User: The target is Streptococcus beta-phosphoglucomutase: MKGFLFDLDGVIADTASYHFAAWQKLVASHFQKSLPNKLEEATKGVSREDSLKVILNYLNISVTEDEFQKLLDEKISYTLLLWRD

The starting antibody Fv, numbered sequentially along each chain, is: VH: EVQLQESGPSLVKPSQTLSLTCSVTGDTKKIMEVSWIRKFPGNKLEYMGYIFFRGKTNYHPSLKSRISITRDTSKNQYYLQLNSVTTEDTATYYCASLNQGVWGAGTTVTVSS VL: DIVLTQSPATLSVTPGDSVSLSCRASQSVLVLLHWYQQKSHESPRLLIKYADVLESGIPSRFSGSGSGTDFTLSINSVETEDFGMYFCQQSYKRPLTFGGGTKLEIK

Here is the predicted structure of the unmutated complex.
């Protein structure tokens, strides 16, 4: 993953869009719910943990601590898949 | 179906520590965070801080040096400790689960000699 | 700190009137603005989250709108149980902050 983070021409400027698309896919897959685009700006520059808190609260979803961690881990996988494309 | 109830002293002397308990009943597994909010005389609300179910806390910067929020998950209880109180800490104190939109009934604490 | 300014401070109405309550933020809070009701001798009750999402169990006469700095809570055809205090709250930047409130009272 060094090369992925090391794509530093200063133009990984839109990695936030890959992160938000990953959240949208994760939410659709696990909860059959749609995460609206209006929340994208609220997740920019925010930790995965804080982003997931907002997303779950917005969608009225409660999870256990273990499920929360699992979602955080799966989000990384979705981001990587979207980045490859 | 989550209920919160505050308990603790109604009168605390200046310079002492205010200790309050929030007891959570009902569907307690839905609690992802517990927050403490206080309402001053004159209806001003202040968000004091929270504890997340993963254990991380976040405190209002003006209170950071004297506030502690802790929990005992086995008892479904959450605790507020506010050190070195002054008369300016006189307020009604609420615990709340903001992800559930539920607040306790509140407990009024007077700080007076 | 993000300051939330609510206006008017008091709004006197007759049951059946439709009203709008304003909340203005000192800087953008995006859509992370929430509305609470507090009646006499009760704890606050969440009405609207994220500017426009009606909380479960809240009557449909309540609605919210806005984004950025300007937000509105609307009550279509006020009922007698709606009288009380209304607060806005932002969750975008720490520390979380509340507005000063609007008192909705019978004319």

Model: All structures and binding effects here are computed predictions, not measurements.

User: Would L:L30F+L:L32H be a step backward?

Model: Yes, predicted binding worsens sharply. Light-chain L:Leu30 rests against the target's Glu41 and Ala42, and L:Leu32 against Ala42. With two rings there, no reliable binding mode emerges, perhaps through crowding. The starting design remains the current lead.

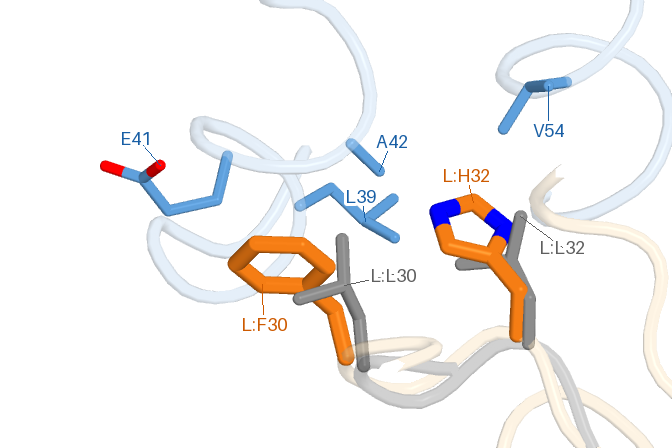
L:L30F+L:L32H near Glu41 and Ala42, with old side chains gray, new ones orange and target residues blue. In every panel, a dashed line is a polar contact in that particular model; the description keeps to bonds found in a majority of the models.

User: What happens with L:K49Y+L:D52G?

Model: Predicted binding drops steeply. L:Lys49 hydrogen-bonds to the backbone of target Asn57, and L:Asp52 forms a salt bridge with target Lys38. The variant cannot be placed confidently, so one or both polar links may matter.

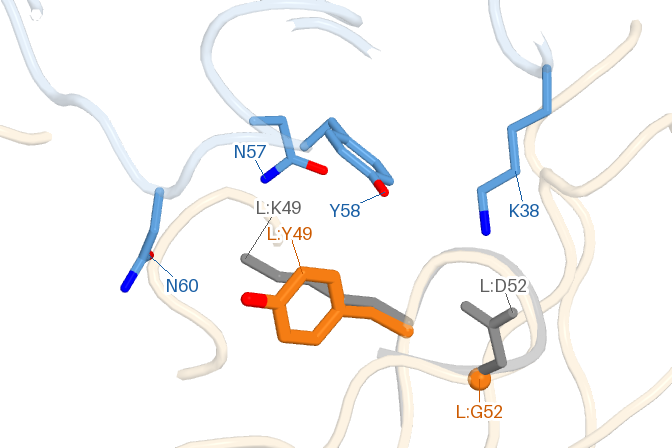
L:K49Y+L:D52G beside target Lys38 and Asn57.

User: Would H:F53I+L:L32F be worth keeping?

Model: No, modelled binding declines greatly. Heavy-chain H:Phe53 lies across target Val63, Thr64, Glu65 and Phe68. Isoleucine may cover that patch poorly, or L:Phe32 may not fit beside target Ala42, but the complex is too uncertain to tell.

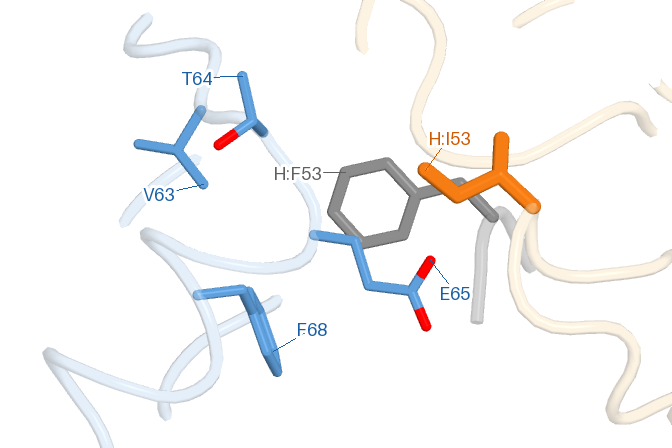
H:F53I with target Val63, Thr64, Glu65 and Phe68.

User: Is H:F53W+L:Y50S a gain-of-binding variant?

Model: No, it loses heavily in the predictions and finds no dependable pose. Serine removes the L:Tyr50 ring, which covers target Val54, Asn57 and Tyr58 while its hydroxyl bonds to Asn57. Tryptophan stays aromatic but may be oversized for the H:Phe53 site.

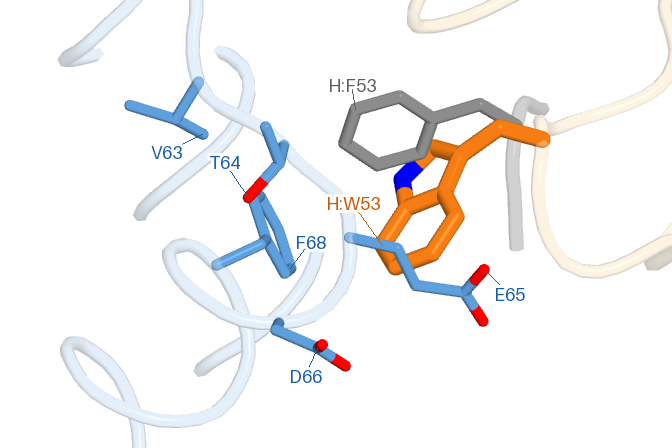
H:F53W with target Val63, Glu65 and Phe68.

User: Would H:F52L+L:V53I set the binder back?

Model: Yes, expected binding is far worse. H:Phe52 contacts target Glu49, Lys53 and Phe68, and L:Val53 meets target Tyr58. Both substitutions stay hydrophobic, yet the placement becomes uncertain, suggesting that shape matters too.

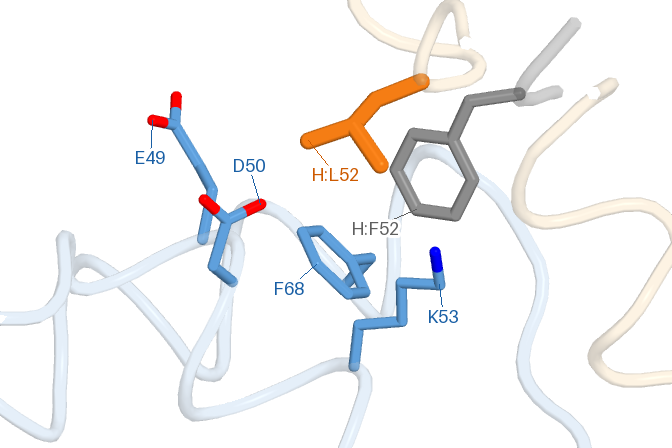
H:F52L among target Glu49, Lys53 and Phe68.

User: How does binding respond to H:M32Q+L:L30I?

Model: It is predicted to increase, making this the current lead. H:Met32 packs against target Leu56, Val63 and Phe68, whereas glutamine only grazes Leu56 and the Ile61 to Val63 loop. L:Ile30 keeps target Glu41 but loses Ala42. These lighter contacts do not explain the gain.

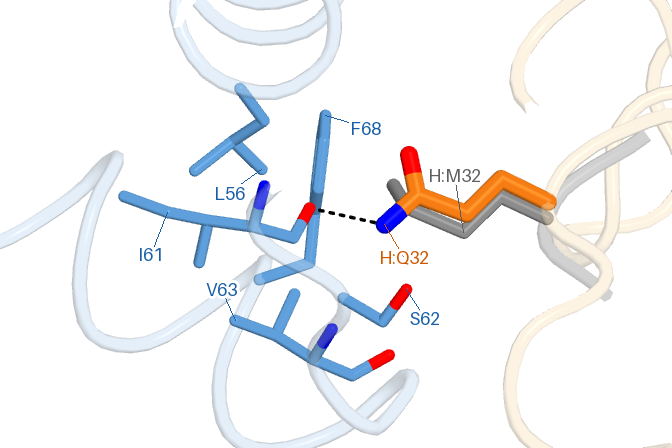
H:M32Q near target Leu56, Ile61, Ser62 and Val63.

User: If H:Y50K+L:L32V were adopted, would it be worth retaining?

Model: No, computed binding falls sharply, with no trustworthy pose. H:Tyr50 brushes target Lys53, which a lysine might repel. L:Leu32 touches target Ala42 and Val54 in the current lead, and valine may be too short to reach them.

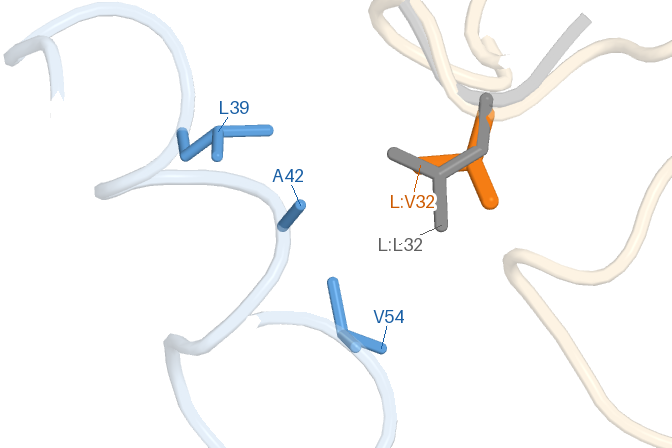
L:L32V near target Ala42 and Val54.

User: Does H:F53K+L:L32Y count as a gain?

Model: No, it is a large predicted loss, and its contacts cannot be assigned. A flexible, charged side chain replaces the ring against target Val63 and Phe68, while tyrosine may crowd target Ala42 and Val54, where leucine fits.

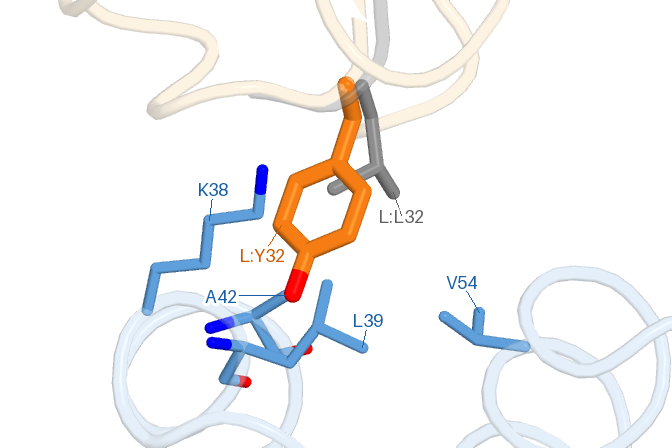
L:L32Y near target Leu39, Ala42 and Val54.

User: Would H:R54G+L:L96Y be a step backward?

Model: No, it is a predicted step forward and becomes the current lead. H:Arg54 pairs with target Glu49, hydrogen-bonds to Gln69 and leans on Glu65 and Phe68. Glycine trades all this for a backbone hydrogen bond to Glu65. L:Tyr96 just reaches target Lys53, where leucine has no stable contact.

Elsewhere, H:Phe52 loses target Glu49, L:Leu32 loses Ala42, and L:Tyr50 loses its bond to Asn57. Glycine may let its loop settle more comfortably, but neither substitution is tested alone.

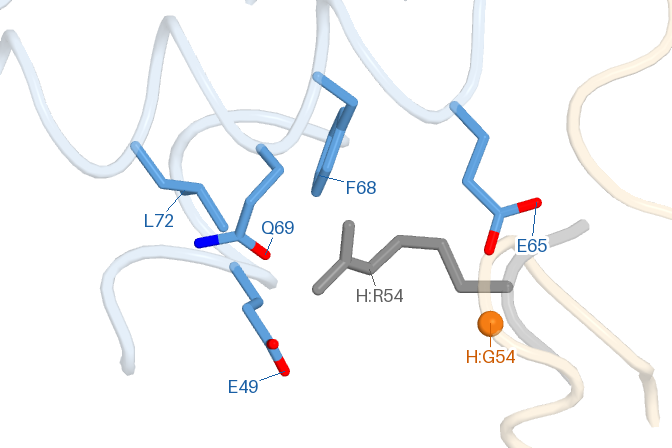
H:R54G with target Glu49, Glu65, Phe68 and Gln69.

User: What does introducing L:V53T+L:Y96F do?

Model: Modelled binding decreases. The more polar threonine only skims target Tyr58, which valine packs against, and L:Phe96, lacking the hydroxyl, no longer reaches target Lys53. The salt bridge from H:Glu33 to Lys53 also disappears, and these losses apparently outweigh L:Tyr50 regaining its bond to Asn57.

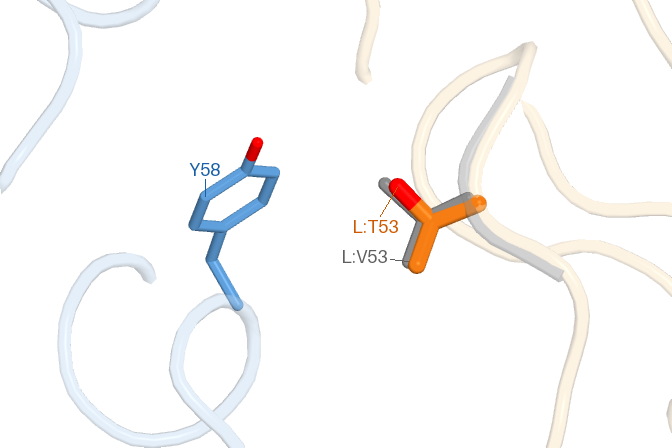
L:V53T beside target Tyr58.

User: Is H:Q32Y+L:R94D worth adopting?

Model: No, predicted binding declines. H:Tyr32 swaps glutamine's several light contacts for packing against target Val63, which H:Phe53 then loses. L:Arg94 forms a salt bridge with target Asp50, despite sitting near the positive Lys53. Aspartate holds neither and may be repelled by Asp50.

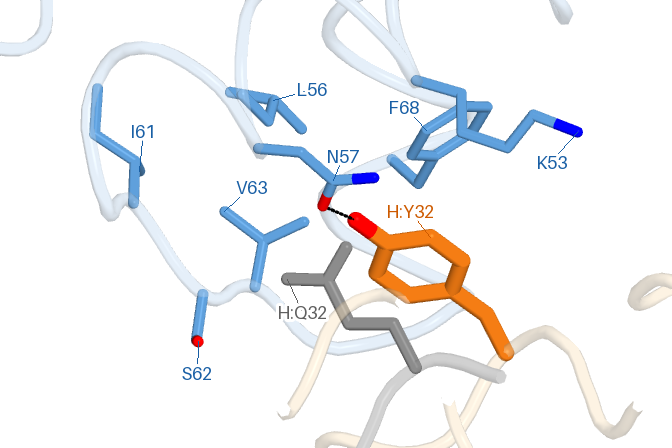
H:Q32Y near target Leu56, Ser62 and Val63.

User: Should H:E33I+L:Y50L be considered a gain-of-binding variant?

Model: No, it is expected to bind far less well. Isoleucine cannot replace the salt bridge from H:Glu33 to target Lys53 and makes no lasting contact. L:Leu50 keeps target Tyr58 but gives up the tyrosine's packing on Asn57. Either loss could be responsible.

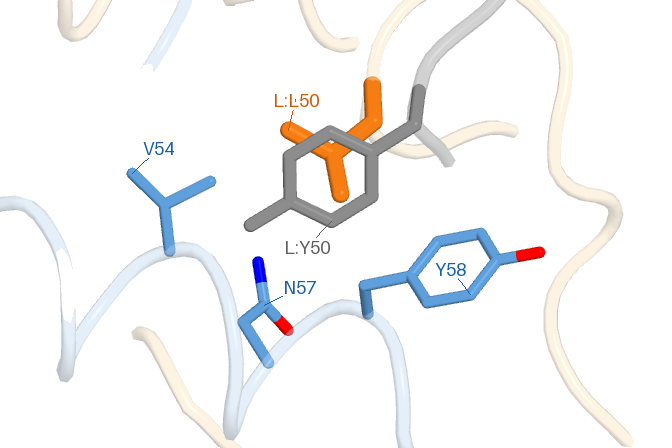
L:Y50L with target Val54, Asn57 and Tyr58.

User: Would H:F53I+L:L32F be a setback on the current lead?

Model: Yes, predicted binding again worsens greatly, without a reliable pose. H:Phe53 still spans target Val63, Thr64, Glu65 and Phe68, while L:Leu32 now rests on target Val54. The substitutions carried forward do not make this pair tolerable.

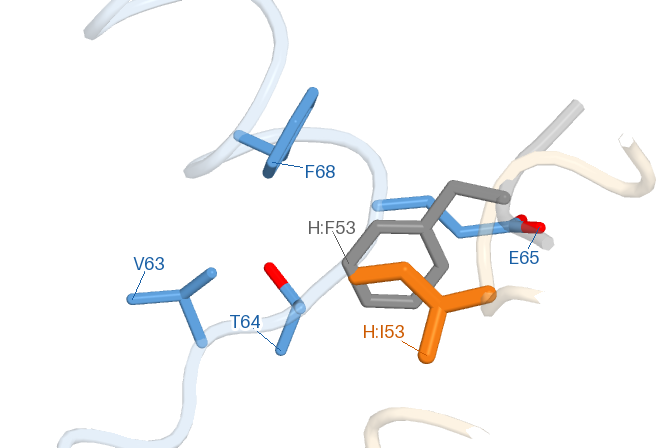
H:F53I beside target Val63, Thr64, Glu65 and Phe68.

User: What happens to binding with H:Y50A+H:F52Q?

Model: It decreases greatly in the predictions. H:Ala50 loses the tyrosine's light touch on target Lys53. H:Gln52 merely grazes target Asp50 and Lys53, where phenylalanine packs against Lys53 and Phe68, probably leaving nonpolar surface uncovered.

H:Gln100 also loses its hydrogen bond to target Ser62, and L:Val53 its packing on Tyr58. New contacts from H:Asn99 to target Asn57 and L:Tyr92 to Ala42 do not compensate.

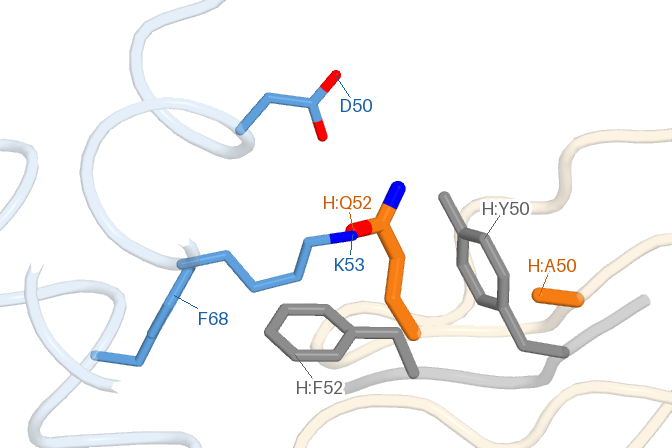
H:Y50A+H:F52Q near target Asp50, Lys53 and Phe68.

User: Would H:Q100P+H:G101N be worth keeping?

Model: Yes, predicted binding improves, so it becomes the current lead. Proline gives up the hydrogen bond to target Ser62 and only brushes it, while H:Asn101, like the glycine, makes no consistent contact. Their neighbours gain instead: H:Leu98 packs against target Lys53 and Asn57, and H:Asn99 bonds to the backbone of target Leu56. Together, the substitutions may reshape this loop to fit the helix.

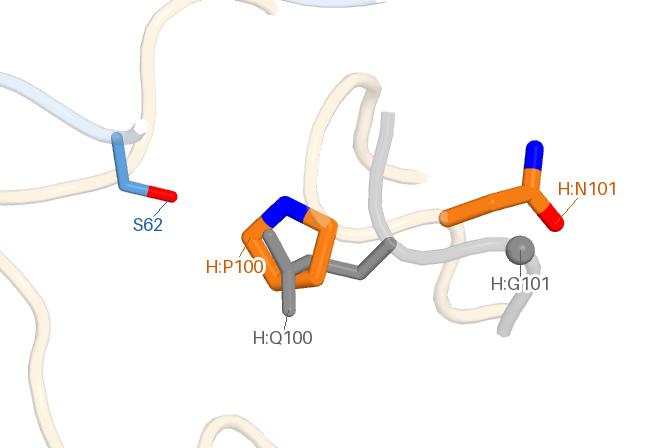
H:Q100P+H:G101N beside target Ser62.

User: Which design is best overall?

Model: The one carrying H:M32Q+H:R54G+H:Q100P+H:G101N+L:L30I+L:L96Y, which has a confidently modelled interface and is predicted to bind far better than the start: VH: EVQLQESGPSLVKPSQTLSLTCSVTGDTKKIQEVSWIRKFPGNKLEYMGYIFFGGKTNYHPSLKSRISITRDTSKNQYYLQLNSVTTEDTATYYCASLNPNVWGAGTTVTVSS VL: DIVLTQSPATLSVTPGDSVSLSCRASQSVIVLLHWYQQKSHESPRLLIKYADVLESGIPSRFSGSGSGTDFTLSINSVETEDFGMYFCQQSYKRPYTFGGGTKLEIK

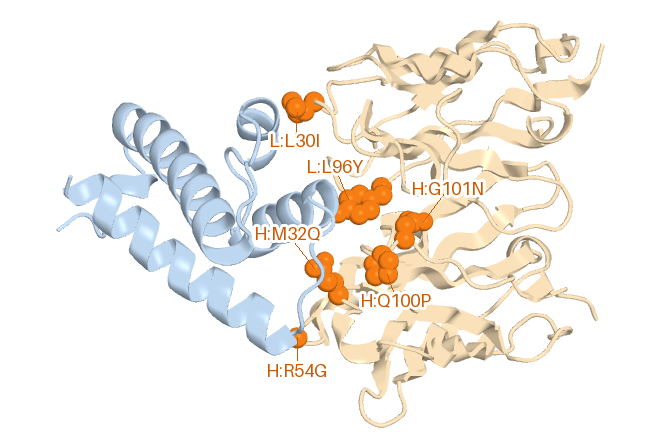
The final complex, with the target pale blue, the binder pale orange and changed side chains as orange spheres.

User: What does this target want from a binder?

Model: The predictions favor aromatic rings against its helices: H:Phe52 and H:Phe53 around target Phe68, and L:Tyr50 over target Val54, Asn57 and Tyr58. Aliphatic side chains complete the packing, with L:Ile30 on target Glu41 and L:Val53 on Tyr58.

They also favor complementary charges. H:Glu33 pairs with target Lys53, L:Asp52 with Lys38, L:Arg94 with Asp50, H:Lys56 with Glu49, and H:Arg71 with Glu65. H:Gly54 bonds through its backbone to Glu65, while H:Leu98, H:Asn99 and L:Lys49 hold the region around target Asn57.

Variants that replace those rings, remove the charges at H:Glu33, L:Asp52 or L:Arg94, or change L:Leu32 to valine or an aromatic residue all fare worse, so the predictions argue against such changes. Because the substitutions come in pairs, each position's share remains an inference.